Engineer: The target is a winged helix-turn-helix transcriptional regulator from Amycolatopsis: MYEQVAAHLEQRIRSGELPPNRPLPSEKGLSHEYGVSLGTSRHAVRLLSFRGLVKVIRSKGVYVMPLPGSGDGEQVTPETGCTCERQLP

The starting minibinder is: PPPPSSEGYYYYFYDNLDEDDFRFFLDVGKKLADRILNKPSERRSALYELRLFLRWLRRNVKPSFRRRVVSTLEREEPKSKSIIRSILALQ

Computed backbone of the complex, before any changes:
């Protein structure tokens, strides 16, 4: 259930309905909108955080992040050519 | 009071995590492991998501709670242990 809520929220973020750098609806608001428990709403938002789509700011709330499709990407892919093969004995 | 560092440091310590959160993190990790091991068409995307998930735990969850999640996941999904360890070494 939390996965379905998160997937729908992701589509709303990608479409621009939930614009970047703006607050995501509260967990209570999401619970009412989607007809799910508060716990389900909380976990859906956390799943979006794992995916880098939202950022939780303590005491302020949850904010929509800019979409990662810009190509600046994560720092994790310096190159796809397995430079990790440089192990020394 | 909050940690000395401002916004960045807050994501490292979630003080209100409970056993329902632990089960949720395990469920997420197990589903990613299943996709990596058993669904070849989803393996690349699931590896990417697992990397983000583990990085999120490192940045936002107390080390003791994070270690409990990871060790339990490795124990319950032993075929994914090497993949998890490789990702953690790169982070």
């Amino acid at each position: 259930m939390y996965e379905q809520v998160a997937a729908h929220l992701e589509q709303r973020i990608r479409s621009g309905e939930l614009p970047p750098n703006r607050p995501l609806p509260s967990e209570k608001g999401l619970s009412h909108e989607y007809g799910v428990s508060l716990g389900t709403s909380r976990h859906a938002v956390r799943l979006l955080s794992f995916r880098g789509l939202v950022k939780v700011i303590r005491s302020k709330g949850v904010y929509v992040m800019p979409l990662p499709g810009s190509g600046d990407g994560e720092q994790v892919t310096p190159e796809t050519g397995c430079t990790c093969e440089r192990q020394l004995p | 009071p909050p940690p000395p560092s401002s916004e960045g440091y807050y994501y490292y310590f979630y003080d209100n995590l409970d056993e329902d959160d632990f089960r949720f993190f395990l469920d997420v990790g197990k589903k990613l492991a299943d996709r990596i091991l058993n669904k070849p068409s989803e393996r690349r995307s699931a590896l990417y998501e697992l990397r983000l998930f583990l990085r999120w735990l490192r940045r936002n969850v107390k080390p003791s709670f994070r270690r409990r999640v990871v060790s339990t996941l490795e124990r319950e999904e032993p075929k994914s242990k090497s993949i998890i360890r490789s990702i953690l070494a790169l982070q």

Analyst: Every structure and binding outcome here is predicted from modeled complexes, not measured.

Engineer: Is the binder's E49Y mutant stronger or weaker than the starting design?

Analyst: Weaker, by prediction. E49, in helix 3, forms a salt bridge with target R51. Tyrosine only leans against that arginine, and the binder shifts. Trading the charge pair for a bulky ring may be the cost, so E49 stays.

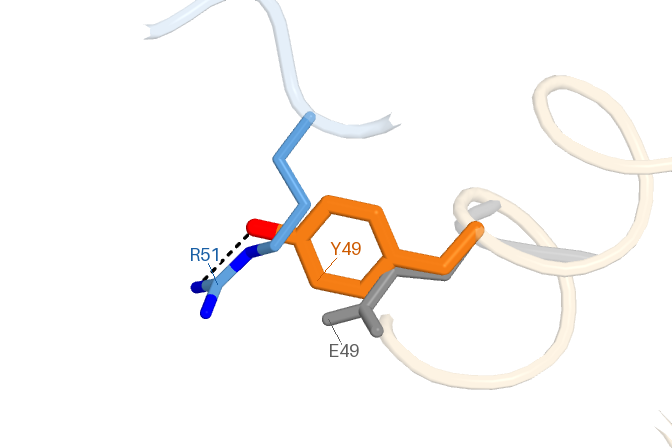
E49Y beside target R51, with the old side chain gray, the new one orange and target residues blue. Throughout, dashed lines are the polar contacts of just the one model drawn; only those that persist from model to model count as bonds in the text.

Engineer: Is F53L an upgrade or a downgrade?

Analyst: A predicted upgrade, and it is carried forward. Both side chains meet target F50 from helix 3, but leucine may fit that ring more comfortably. The binder resettles, with V28 leaving F50 and E49 touching target R51 without the salt bridge.

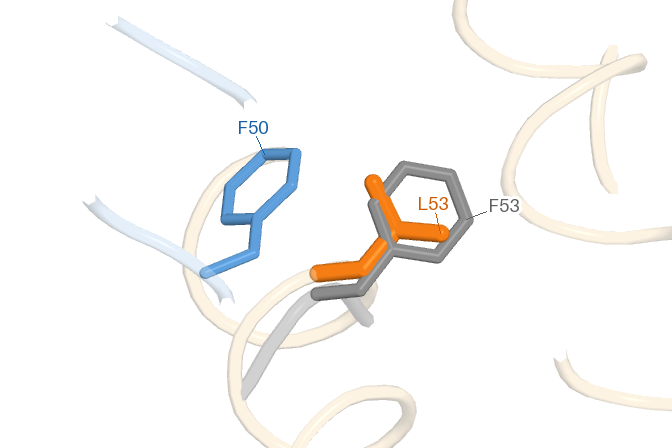
F53L with target F50.

Engineer: Would you expect D21V to destabilize the complex?

Analyst: Yes, severely. D21, in helix 2, hydrogen-bonds to target H43. Valine cannot, and rests against target R46 instead. Despite new contacts elsewhere, binder F24 and F25 both lose target F50, suggesting that the aspartate helps position the helix.

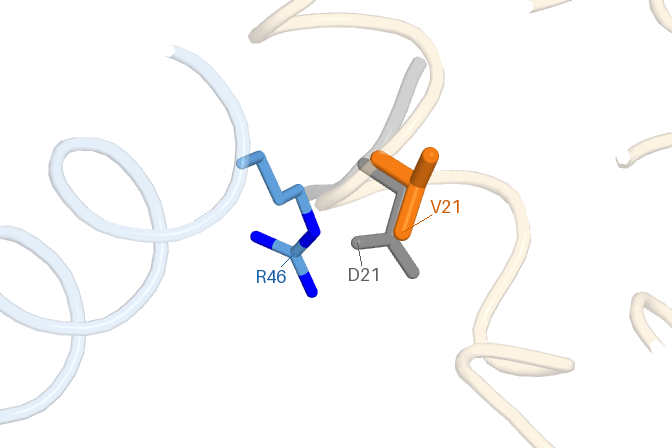
D21V with target R46.

Engineer: What do F24L and W56M do to the strength of the complex?

Analyst: They are predicted to weaken it greatly, leaving no reliable binding arrangement. F24 nestles among target Y2, H43, R46, L47 and F50, while W56 in helix 3 covers R46 and F50. Smaller side chains probably cannot replace those rings, though the pair hides which loss matters more.

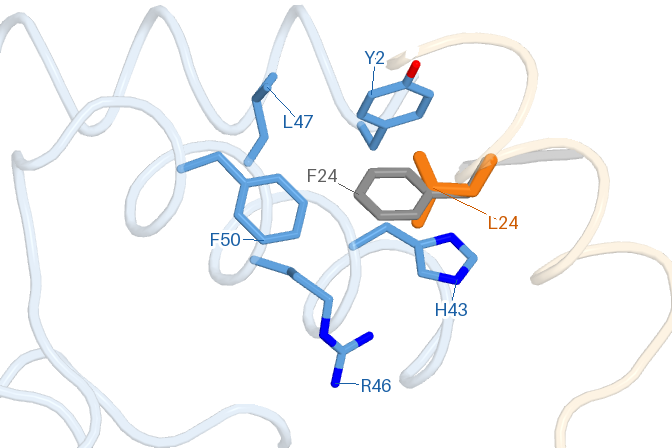
F24L among target Y2, H43, R46, L47 and F50.

Engineer: Where does E7L with F25M land relative to the best design so far?

Analyst: Far below it in predicted binding. Position 7, in helix 1, has no lasting contact either way. M25 keeps the phenylalanine's contact with target F50, and in the shifted pose D21 gains salt bridges to target R42 and R46, while E49 leaves target R51. These contacts don't account for so large a drop.

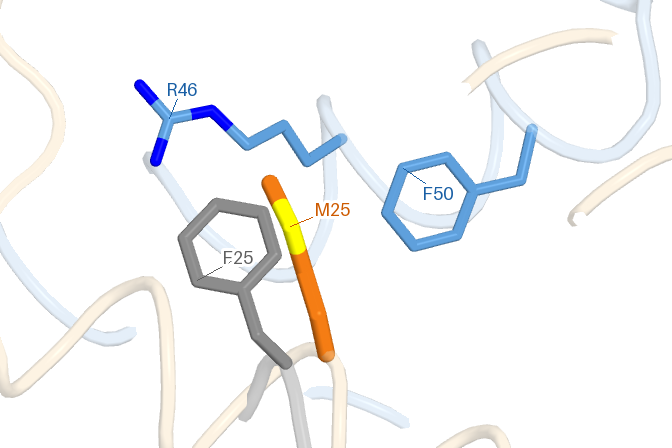
F25M with target R46 and F50.

Engineer: Do E7Y and D15E make a stronger or weaker binder?

Analyst: A stronger one in the models, and both are kept. Y7 makes no lasting contact, and the longer glutamate at loop position 15 only grazes target R46. Charge attraction or the altered pose might help, but the contacts explain little and neither mutation can be credited alone.

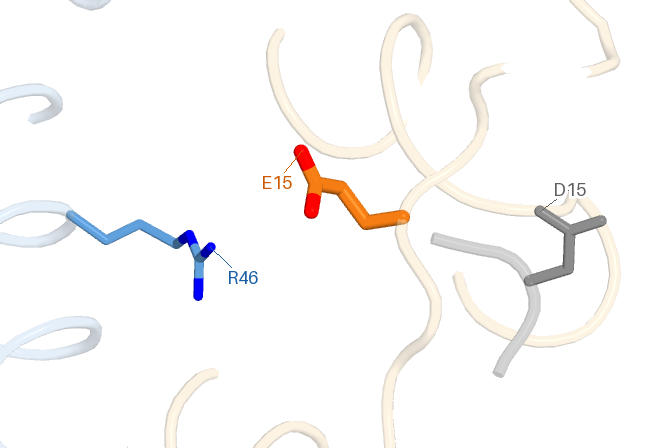
D15E near target R46.

Engineer: Is E42D with E49K an upgrade or a downgrade?

Analyst: A large predicted downgrade. Position 42, in helix 3, stays off the interface. E49, whose salt bridge to target R51 is back in the best design so far, becomes a lysine that hardly reaches it. Repulsion is plausible. As the binder moves, F25 and L52 lose target F50, and W56 loses target R46.

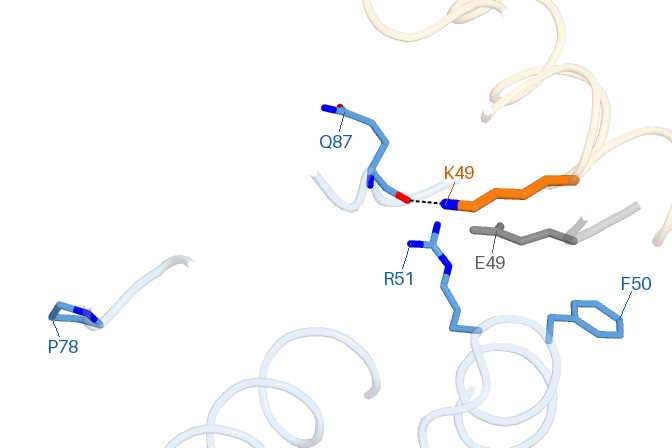
E49K with target F50 and R51.

Engineer: Would F24Q with N60F destabilize the complex?

Analyst: Yes, the predicted loss is large, and no dependable pose emerges. N60, in helix 3, only brushes target R58, whereas F24 sits among target Y2, H43, R46 and F50. Replacing that central ring with a polar amide is the likelier cause, though it isn't isolated.

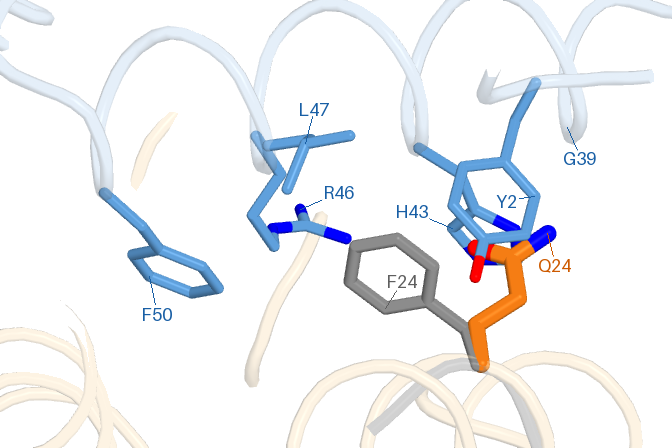
F24Q among target Y2, H43, R46, L47 and F50.

Engineer: What does R44V do to the complex's strength?

Analyst: Nothing notable is predicted. The pose moves, but neither side chain at this helix 3 position holds a contact with the target. R44 stays.

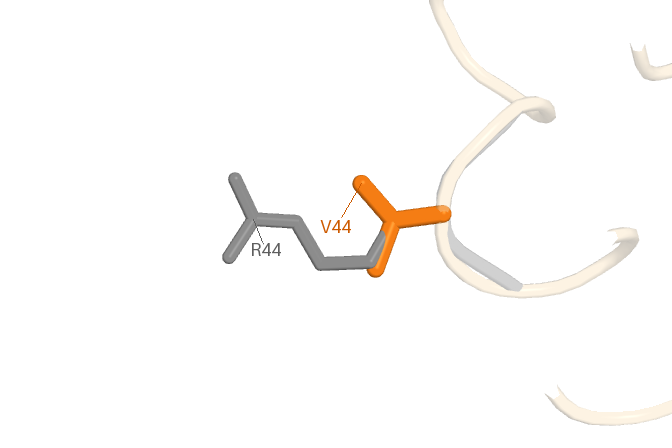
R44V, with no target residue close enough to draw.

Engineer: Where does the L52H and L53M mutant land?

Analyst: Above the best design so far in predicted binding, so it takes over. Both helix 3 positions still touch target F50, and binder Y48 now lies against target R51. A histidine ring and a flexible methionine may fit around F50 more closely, but their contributions can't be separated.

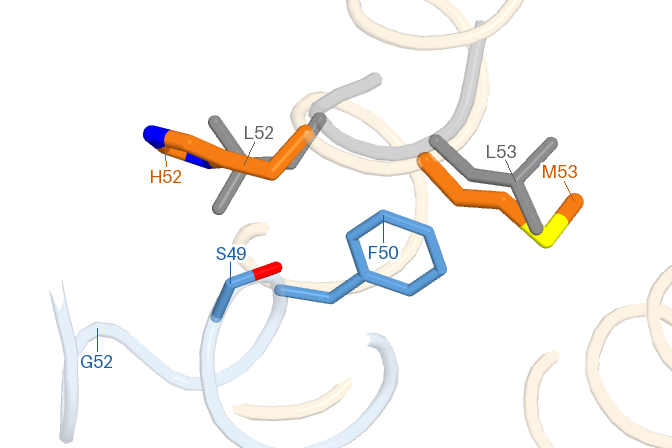
L52H and L53M beside target S49, F50 and G52.

Engineer: Is F24W with V28A stronger or weaker?

Analyst: Much weaker, by prediction. Tryptophan reaches the same target residues as F24, but alanine gives up V28's contacts from helix 2 to target Y2 and L47. The binder shifts, and W56 loses target R46. Crowding at 24, a gap at 28, or both could be responsible.

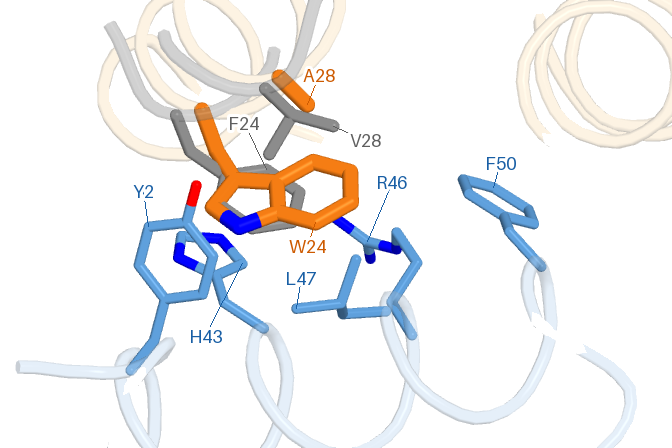
F24W and V28A with target Y2, H43, R46, L47 and F50.

Engineer: Is F24Y an upgrade or a downgrade?

Analyst: A steep predicted downgrade, with no trustworthy placement of the binder. The only addition is a hydroxyl, so the site between target Y2, H43, R46 and F50 seems to demand phenylalanine's particular size and nonpolar ring.

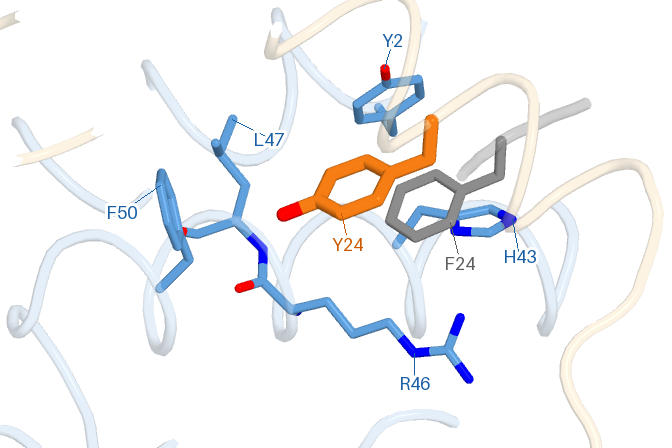
F24Y among target Y2, H43, R46, L47 and F50.

Engineer: Would you expect E15L with V28Y to destabilize the complex?

Analyst: Yes, greatly. L15 loses the faint contact with target R46. Y28 keeps target L47 but exchanges Y2 for F50 as the pose changes. Alongside the alanine mutant, this hints that valine is a good size here, though both came with another mutation.

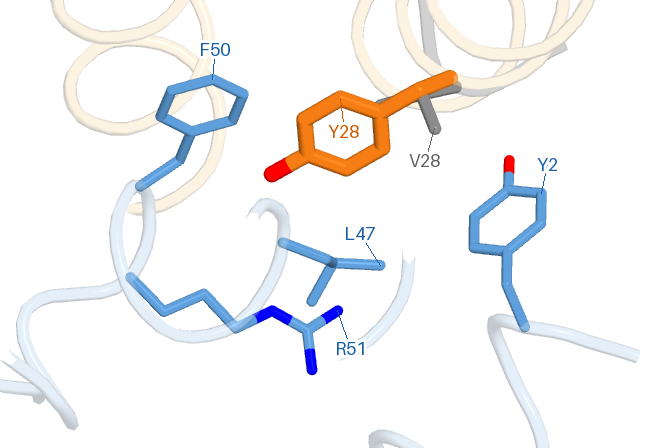
V28Y with target Y2, L47, F50 and R51.

Engineer: What do D20Y and W56K do to the complex's strength?

Analyst: They weaken it sharply in the models. D20, in helix 2, skims target H43, while tyrosine presses against both H43 and G39. K56 keeps target F50 but swaps R46 for S49, and the binder moves, making new contacts through Y9, Y10 and Y12. Lysine may be a poor substitute for a broad ring beside positive R46, although Y20 could also contribute.

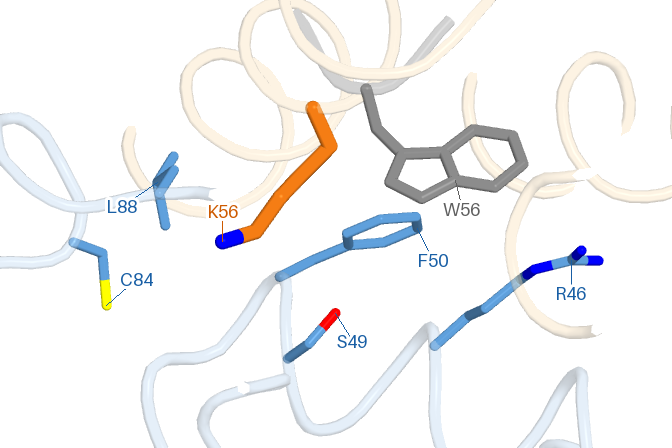
W56K with target R46, S49 and F50.

Engineer: Where does Y48R with M53F land?

Analyst: Below the best design so far, by prediction. Y48, in helix 3, rests against target R51, whereas arginine loses that contact, perhaps through repulsion. F53 still meets target F50, but the binder shifts, taking F25 off F50 and V28 off target L47. This fits the earlier preference for leucine over phenylalanine at 53.

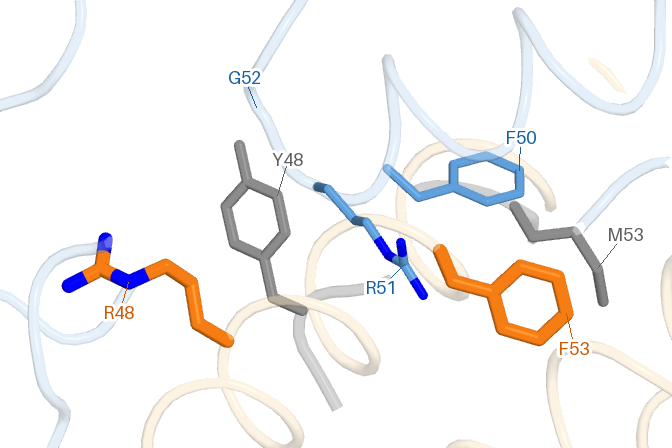
Y48R and M53F with target F50, R51 and G52.

Engineer: Is D20E with E49V stronger or weaker?

Analyst: Neither. Its predicted binding is about level, and it isn't carried forward. E20 makes fuller contact with target H43. V49 still touches target F50 and R51 without the salt bridge, while binder F24 loses F50. The bridge may be dispensable with a compact replacement, or E20 may compensate.

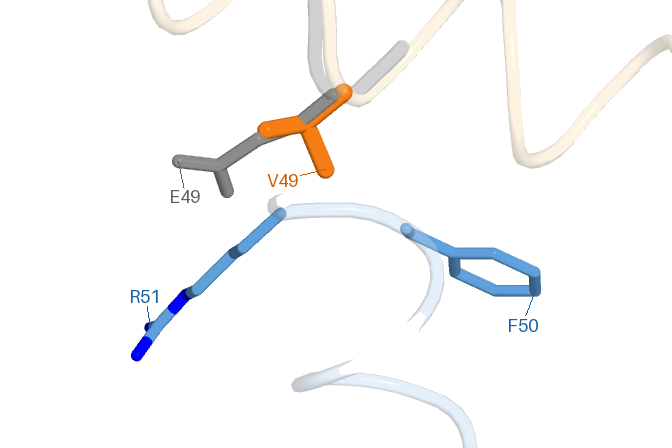
E49V with target F50 and R51.

Engineer: Is D27T an upgrade or a downgrade?

Analyst: A predicted downgrade. D27, in helix 2, hydrogen-bonds to target Y2, which threonine scarcely reaches. The mutation removes a like-charge pairing with target E3, and the shifted pose separates binder R35 from target R51, but the hydrogen bond apparently matters more.

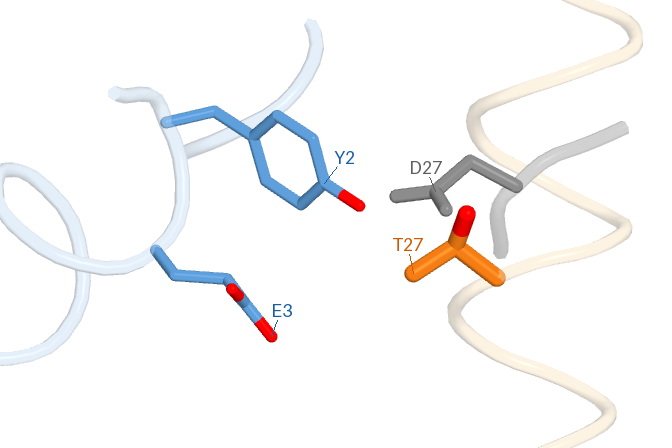
D27T with target Y2 and E3.

Engineer: Which design is best overall?

Analyst: The one carrying E7Y, D15E, L52H and M53, reached through F53L and then L53M. It is predicted to bind far better than the start, with a confidently modeled interface: PPPPSSYGYYYYFYENLDEDDFRFFLDVGKKLADRILNKPSERRSALYELRHMLRWLRRNVKPSFRRRVVSTLEREEPKSKSIIRSILALQ

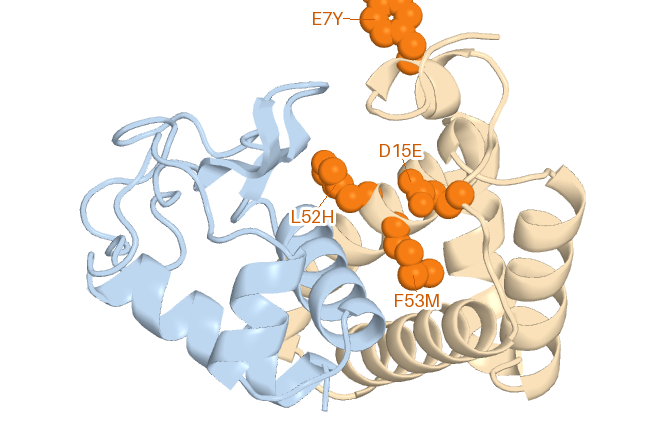
The final complex, with the target pale blue, the binder pale orange and side chains that differ from the start as orange spheres.

Engineer: What does this target want from a binder?

Analyst: The predictions favor a largely nonpolar face on binder helices 2 and 3, built around target F50. Phenylalanine at 24 is the clearest requirement, fitting among target Y2, H43, R46 and F50. The best design surrounds F50 further with F25, H52, M53 and W56, and places a compact V28 against target Y2 and L47. At 53, a nonaromatic hydrophobic side chain is preferred.

Around the edge, they favor aspartates at 21 and 27 for hydrogen bonds to target H43 and Y2. Y48 and E49 meet target R51, with valine possibly tolerated at 49. Binder K31 pairs with target E3 and Y10 touches target R58, though neither is tested.

The predictions argue against replacing F24, even with tyrosine, removing either hydrogen-bonding aspartate, or putting tyrosine at 49. On less certain evidence from paired mutations, they also disfavor resizing V28, giving up the rings at 25 and 56, and placing positive charges beside target R46 or R51.